The binder, an antibody Fv, covered a surface of helices and loops on a phosphopantetheine-binding protein from Pseudomonadota. That surface mixed acidic side chains with nonpolar ones, along with a tyrosine and an arginine.

Target sequence: MTLTLERMRKDIADVLYVDPSEIGDDDNLPDLGLDSMRLMTLILGWEQAGLTADFGMLAEYETLGGWWTVISQHQAAG

Starting binder: VH: QITLKESGPTLVKPTQTLTLTCTVSGFPSTRYNDNWIRQPPGKALEWLGVIYLNGAKRYNAAFMSRLTITKDNSKNQVVLTMNNMDPVDTATYYCARLEIRAFGGIDMYWGQGTLVTVSS VL: DIQMTQSPSSLSASVGDRVTITCKASQDISFYLAWYQQKPGKAPKLLIYDAFTRATGVPDRFSGSGYGTDFTFTISSLQPEDIATYFCQQMSGNSYTFGQGTKLEIK

The two are predicted to dock like this:
């Protein structure tokens, strides 16, 4: 299964208890309340859904846009 | 301290529209969403819907054709409107605020609830 | 909509017992599950959110675990004040549905 930007936005919004429309691509996710525990929870959930990106790749970024750039390139063409 | 209180009619006739107001008092957080939940006597909790800080809404699909949630920020009020009431809608209606803390975590604050009876 | 099935519907236990309640989701909800305690005549109280995180002020005898579709709520040592009905709620879908509840009584 291929992870999409909008799936990621929804998942982030759900763990932060906000609507997806409240999560901008360039918003600083730690400022919105995304701590390391919530981040690990997201990564584990996405890994169970078939994502193969490792923790170190995502932990270097603080925005949904940065995460999507890395993940979309890793998923190749798509 | 945050306090929520539901107000509105306690008796409604079938086919009428129910309007309940949740008044929030105390020092509110900057990040939250407000929910309506009901509980028929002796039965499970039923989530009705949520209104988010930015005004976005979600409704329980079973009720969305007759359910509207709005808010009035100038009065710190959240309003539930439910059309075409039926005796099966008899329940205690709660409003609840989900407060989002900085750096993660949530708290929930509930009103005391108000029993709404629907009968002819 | 995502259906939540709680087990058991009711249960009776002695003070000091370990109590376990489960919820099963009809589809994958990741960890987006909360547990509530409701005492008779009172509004519910949030105990656990994100499947395993205790809410503010909740005693550590209450815990939760699970991921995906199968979730467990545990009271490690039952206290007299824990008499209540317990509900799970999923917050993954478009509707935030509750389980049907588990009534807990003390023998």
């Amino acid at each position: 299964m291929t992870l999409t930007l909008e799936r990621m936005r929804k998942d982030i919004a759900d763990v932060l208890y906000v609507d997806p429309s409240e999560i901008g691509d360039d918003d600083n996710l730690p400022d919105l309340g995304l701590d390391s525990m919530r981040l690990m929870t997201l990564i584990l959930g996405w890994e169970q859904a078939g994502l193969t990106a490792d923790f170190g790749m995502l932990a270097e970024y603080e925005t949904l846009g940065g995460w999507w750039t890395v993940i979309s390139q890793h998923q190749a063409a798509g | 301290q945050i306090t929520l209180k539901e107000s509105g009619p306690t008796l409604v006739k079938p086919t009428q529209t129910l309007t309940l107001t949740c008044t929030v008092s105390g020092f509110p957080s900057t990040r939250y969403n407000d929910n309506w939940i009901r509980q028929p006597p002796g039965k499970a909790l039923e989530w009705l819907g949520v209104i988010y800080l930015n005004g976005a809404k979600r409704y329980n699909a079973a009720f969305m054709s007759r359910l509207t949630i709005t808010k009035d920020n100038s009065k710190n009020q959240v309003v539930l409107t439910m059309n075409n009431m039926d005796p099966v809608d008899t329940a205690t209606y709660y409003c609840a605020r989900l407060e989002i803390r900085a750096f993660g975590g949530i708290d929930m604050y509930w009103g005391q609830g108000t029993l709404v009876t629907v009968s002819s | 909509d995502i259906q939540m099935t709680q087990s058991p519907s009711s249960l009776s236990a002695s003070v000091g017992d370990r109590v376990t309640i489960t919820c099963k989701a009809s589809q994958d909800i990741s960890f987006y599950l909360a547990w509530y305690q409701q005492k008779p005549g009172k509004a519910p109280k949030l105990l656990i959110y994100d499947a395993f995180t205790r809410a503010t002020g909740v005693p550590d005898r209450f815990s939760g675990s699970g991921y995906g579709t199968d979730f467990t709520f545990t009271i490690s040592s039952l206290q007299p004040e824990d008499i209540a009905t317990y509900f799970c709620q999923q917050m993954s879908g478009n509707s935030y549905t509750f389980g049907q509840g588990t009534k807990l009584e003390i023998k």

Binder residues carry the prefix HC (heavy chain) or LC (light chain), and all others belong to the target. Numbering is sequential along each chain. Every structure and binding outcome here was computed by a prediction model, and none was measured.

At the start, loops from both binder chains met at target Tyr17. The heavy chain also reached Val18, Asp19, Ser21, Glu22, Leu32 and Gly33, while the light chain's partners included Asp14, Val15, Arg38 and Thr41. Each design was made from the best one so far, called the template, and compared with it.

## Design 1: HC 54

Swapping HC Asn54 to Lys was a predicted improvement on the starting template. Asparagine had hydrogen-bonded to target Ser21 and rested against Glu22. Lysine kept the Glu22 contact and bonded to the backbone of Ser21 instead. A long, positive side chain plausibly suited this acidic stretch, although contacts also shifted elsewhere. The swap was carried forward.

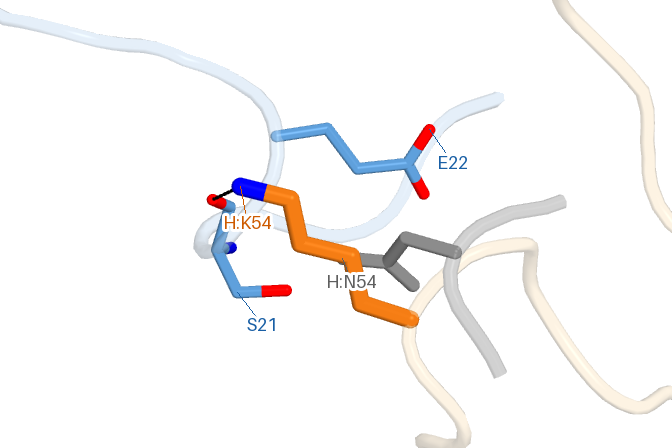
HC Asn54 to Lys beside target Ser21 and Glu22, with the old side chain gray, the new one orange and target residues blue. Here and below, any dashes link polar atoms that lie close in one sampled model; some don't hold up in repeat predictions, and the text doesn't count them.

## Design 2: LC 96

With LC Tyr96 swapped to Thr, the binder was predicted to bind no differently. Neither side chain touched the target consistently, which may explain why the ring was dispensable. The template kept its tyrosine.

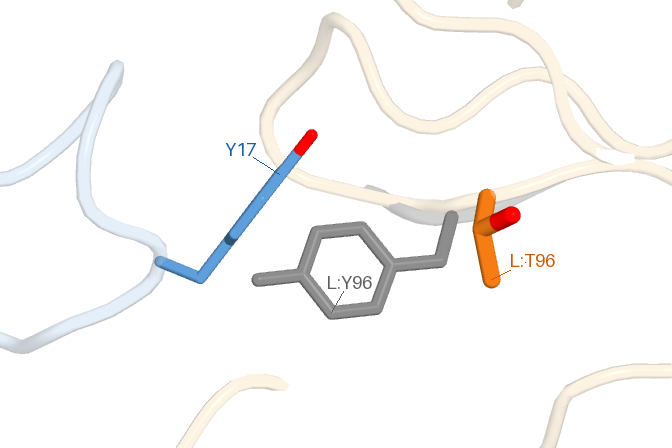
LC Tyr96 to Thr, shown with target Tyr17.

## Design 3: HC 52 and LC 52

HC Tyr52 to Gly, paired with LC Phe52 to Tyr, was modelled as destabilizing for binding. The heavy-chain ring had lain against target Val18 and Asp19, whereas glycine only grazed Glu22. The light-chain swap gave up a contact with Met37. Either loss of packing could have been responsible, and neither swap was kept.

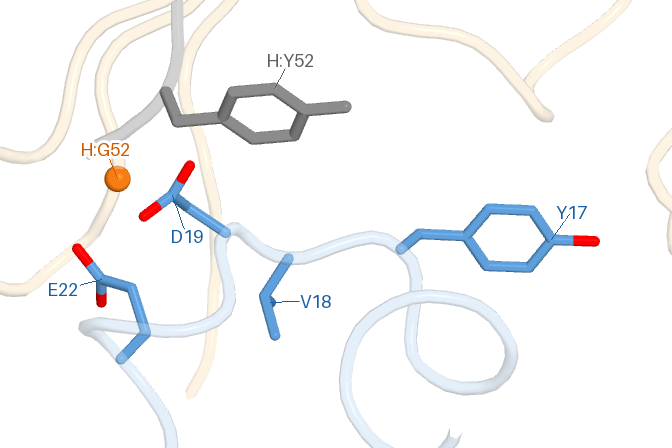
HC Tyr52 to Gly, with target Tyr17, Val18, Asp19 and Glu22.

## Design 4: HC 52 and LC 30

HC Tyr52 to Phe and LC Ser30 to Leu together were expected to make the binder more potent. Phenylalanine preserved the packing against target Val18 and Asp19, suggesting that the hydroxyl was unnecessary. LC Ser30 had brushed Thr41, while its replacement found no consistent partner, and HC Ala102 gained a contact with target Asp31. These small changes did not reveal which swap helped. Both entered the template.

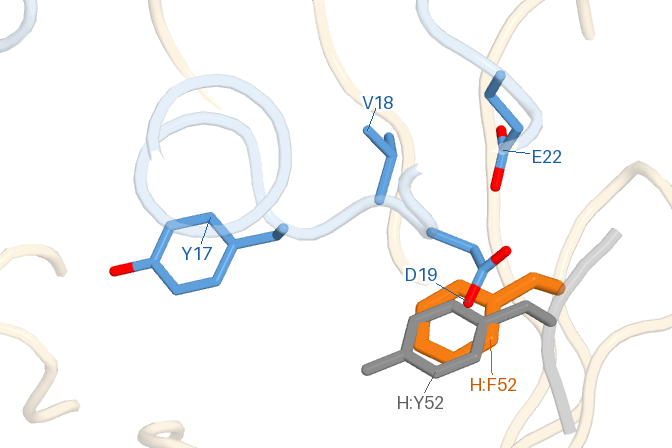
HC Tyr52 to Phe, with target Tyr17, Val18, Asp19 and Glu22.

## Design 5: HC 33

The prediction was that HC Asn33 to Ser weakened binding. Asparagine had hydrogen-bonded to the backbone of target Tyr17, but serine made no lasting contact. Although also polar, it was probably too short to span the gap. Asparagine stayed.

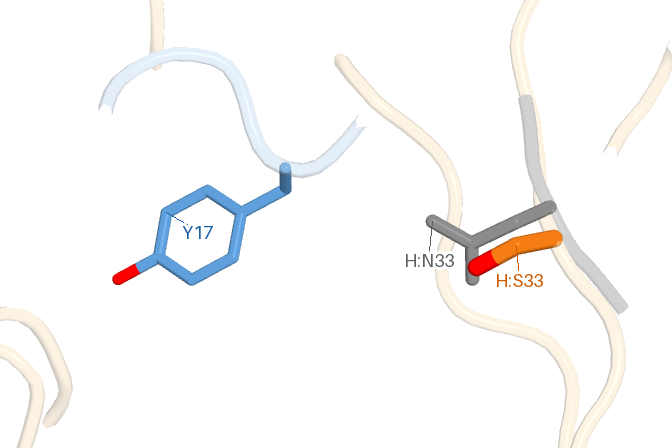
HC Asn33 to Ser, shown with target Tyr17.

## Design 6: HC 31 and HC 104

HC Arg31 to Leu with HC Gly104 to Tyr was a computed regression from the template. Leucine still leaned on target Leu32 but could not replace arginine's hydrogen bond to the Asp31 backbone. Glycine had skimmed Gly33 and Asp35, and tyrosine found no firm contact. Neighboring HC Phe103 also lost its packing and backbone hydrogen bond with target Pro30, perhaps because the loop depended on glycine's flexibility. The swaps' effects could not be separated, and both were dropped.

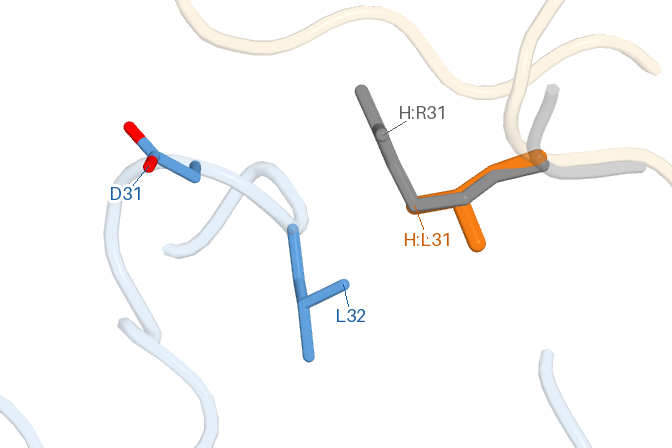
HC Arg31 to Leu beside target Asp31 and Leu32.

## Design 7: LC 29

LC Ile29 to Val left the binder predicted to bind about as well as before. Neither residue engaged the target steadily, so trimming one carbon probably mattered little to the interface. The template was unchanged.

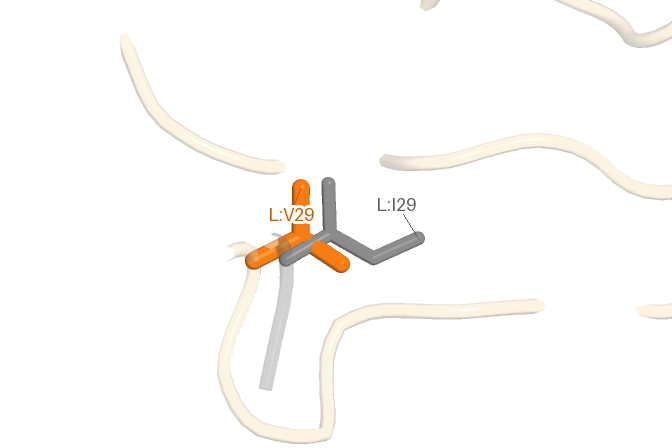
LC Ile29 to Val, with no target residue close enough to be drawn.

## Design 8: HC 101 and HC 102

HC Arg101 to Asn with HC Ala102 to Trp was predicted to destabilize binding. Arginine's faint contacts with target Leu32 and Gly33 disappeared, and tryptophan merely brushed Asp31, where alanine had sat closely. The backbone bond between HC Phe103 and target Pro30 was again lost. Added bulk or the removal of a positive charge near acidic residues might have been responsible. Neither swap was retained.

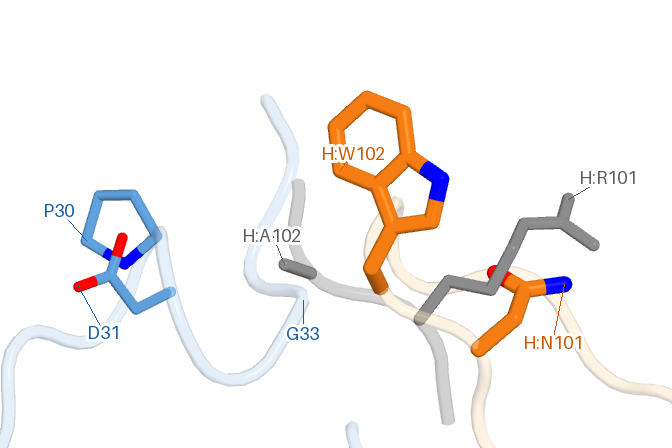
HC Arg101 to Asn and HC Ala102 to Trp, with target Pro30, Asp31 and Gly33.

## Design 9: HC 100

HC Ile100 to Trp was expected to render the binder far less potent. Isoleucine had rested on target Val18. Tryptophan instead lay against Gly33 and hydrogen-bonded to the backbone of target Leu32, while HC Ala102 and HC Phe103 lost their hold on Asp31 and Pro30. The large ring apparently gained its own contacts by displacing the rest of the loop, so a new hydrogen bond was no guarantee of progress. Isoleucine stayed.

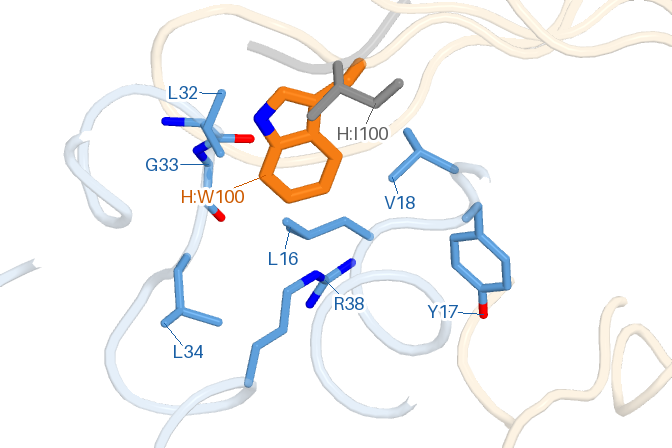
HC Ile100 to Trp among target residues including Tyr17, Val18, Leu32 and Gly33.

## Design 10: LC 91

LC Met91 to Phe weakened predicted binding. Both side chains packed against target Tyr17, but their surroundings changed: HC Ile100 moved from Val18 to Tyr17, HC Leu98 joined it, and LC Tyr32 lost touch with Tyr17. HC Arg31 also lost its bond to target Asp31. Flexible methionine may have fitted this crowded spot more easily than a rigid ring, and it remained in the template.

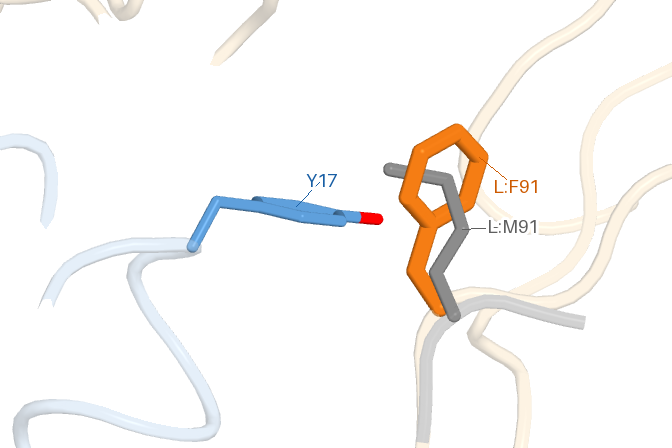
LC Met91 to Phe beside target Tyr17.

## Design 11: HC 52 and LC 52

HC Phe52 to Asn with LC Phe52 to Ile was a large predicted regression. Asparagine traded packing against target Val18 and Asp19 for a hydrogen bond to Glu22, and HC Arg58 lost its salt bridge to Asp19. Isoleucine did not maintain the light chain's contact with Met37. A polar contact seemed poor compensation for the surface those rings had covered, though each swap's share was unknown. Both were discarded.

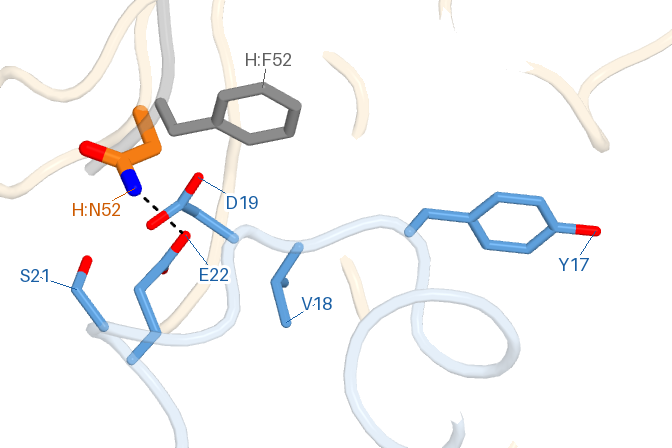
HC Phe52 to Asn, with target Tyr17, Val18, Asp19, Ser21 and Glu22.

## Design 12: HC 52

HC Phe52 to Val was predicted to make the binder bind far worse. Valine touched target Val18 and Glu22 but no longer covered Asp19, and the salt bridge from HC Arg58 to Asp19 vanished again. New backbone hydrogen bonds nearby did not make up for this. Because the swap stood alone, it suggested that being nonpolar was insufficient here and that the ring's breadth mattered. Phenylalanine stayed.

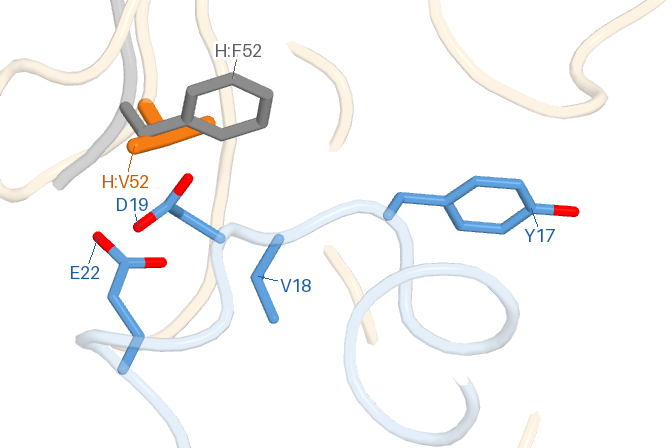
HC Phe52 to Val, with target Tyr17, Val18, Asp19 and Glu22.

## Design 13: LC 32

LC Tyr32 to Leu was modelled as stabilizing for binding. Leucine kept the contacts with target Val15 and Tyr17 but released Asp14, which gained a salt bridge with HC Arg58. HC Ile100 shifted from Val18 to Tyr17, and HC Lys54 bonded to the Ser21 backbone. The smaller side chain may have let both chains settle around Tyr17, outweighing contacts lost at target Asp31. This design became the template.

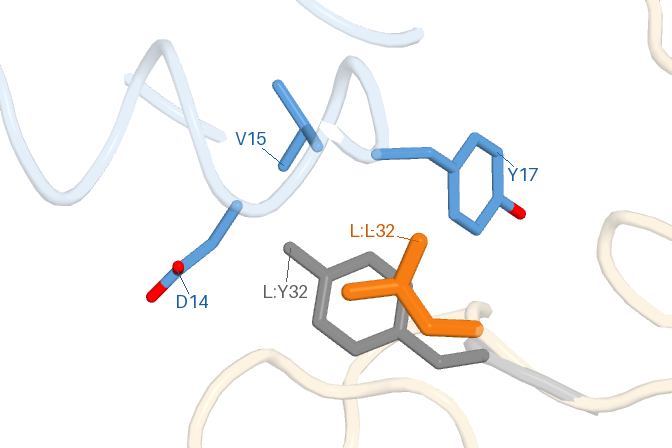
LC Tyr32 to Leu beside target Asp14, Val15 and Tyr17.

## Design 14: HC 100

HC Ile100 to Leu was expected to leave the binder about equally potent. Both isomers rested against target Tyr17, and no other contacts changed. Set beside the tryptophan result, this suggested that size mattered more than branching. The template kept isoleucine.

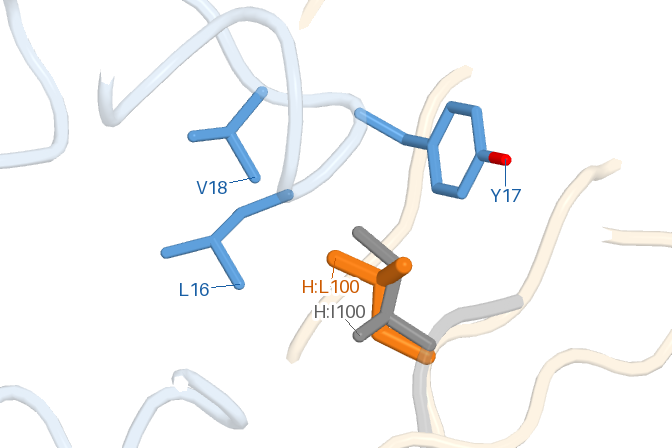
HC Ile100 to Leu, with target Leu16, Tyr17 and Val18.

## Design 15: HC 54

The prediction for HC Lys54 to Asn was weaker binding. Asparagine hydrogen-bonded to target Ser21 and touched Glu22, but lacked lysine's packing against Ser21 and its bond to that backbone. The salt bridge between HC Arg58 and Asp14 also disappeared. This reversal agreed with Design 1, supporting a preference for reach, positive charge or both. Lysine was retained.

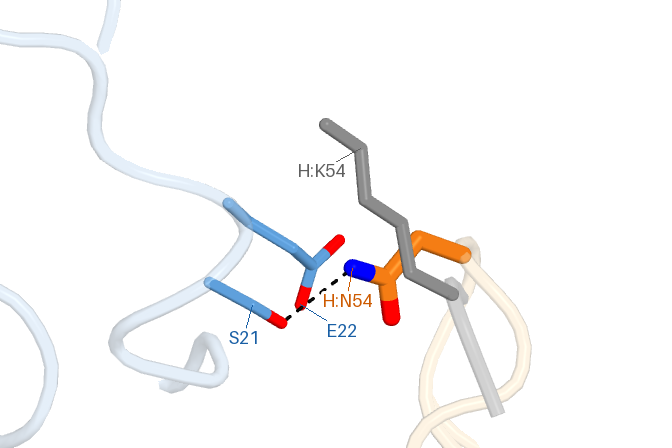
HC Lys54 to Asn beside target Ser21 and Glu22.

## Design 16: LC 32

LC Leu32 to Phe was a computed step back from the template. Phenylalanine still touched target Val15 and Tyr17, but LC Leu30 lost its contact with Thr41, and LC Phe31 lost Val15 and Arg38. Both aromatic residues tried here thus trailed leucine, pointing to ring bulk as the likely difficulty. Leucine stayed.

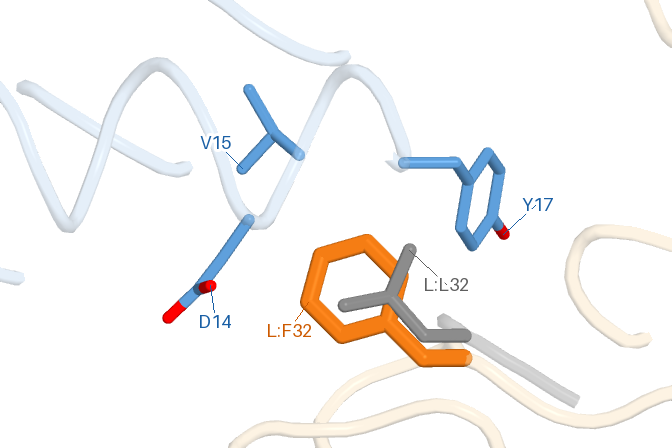
LC Leu32 to Phe beside target Asp14, Val15 and Tyr17.

## The resulting interface

Design 13 was the best overall, with predicted binding far better than that of the starting binder. It carried HC Tyr52 to Phe, HC Asn54 to Lys, LC Ser30 to Leu and LC Tyr32 to Leu, and its interface was modelled with confidence.

Final binder: VH: QITLKESGPTLVKPTQTLTLTCTVSGFPSTRYNDNWIRQPPGKALEWLGVIFLKGAKRYNAAFMSRLTITKDNSKNQVVLTMNNMDPVDTATYYCARLEIRAFGGIDMYWGQGTLVTVSS VL: DIQMTQSPSSLSASVGDRVTITCKASQDILFLLAWYQQKPGKAPKLLIYDAFTRATGVPDRFSGSGYGTDFTFTISSLQPEDIATYFCQQMSGNSYTFGQGTKLEIK

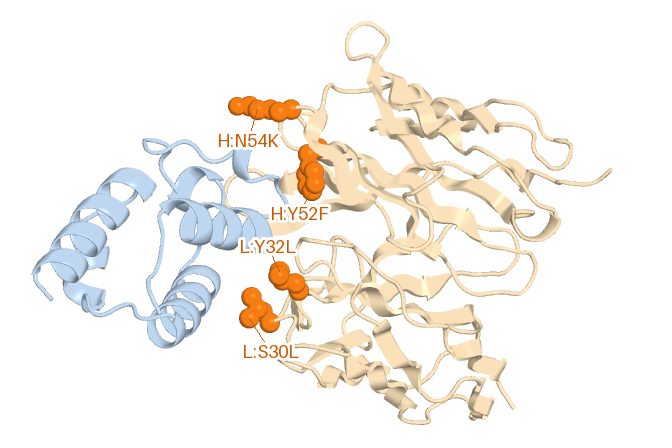
The whole final complex, with the target pale blue, the binder pale orange and side chains that differ from the start as orange spheres.

The predictions favored surrounding target Tyr17 with medium-sized nonpolar side chains: leucine at LC 32, methionine at LC 91, and isoleucine or leucine at HC 100. They also favored HC Asn33, which reached the Tyr17 backbone. HC Ile106 packed against that tyrosine, and LC Asp50 bonded to it while pairing with Arg38, though neither was varied.

Along target Val18 through Glu22, the preference was for an aromatic ring at HC 52 and lysine at HC 54, with HC Arg58 bridging Asp14 and Asp19. LC Phe31 and LC Phe52 covered the region around Met37, although their individual contributions were not isolated.

The predictions disfavored removing the HC 52 ring, shortening HC 33 or HC 54, and crowding Tyr17 with aromatics. Designs with large rings at HC 102 or HC 104 also fell behind, though each carried a second swap.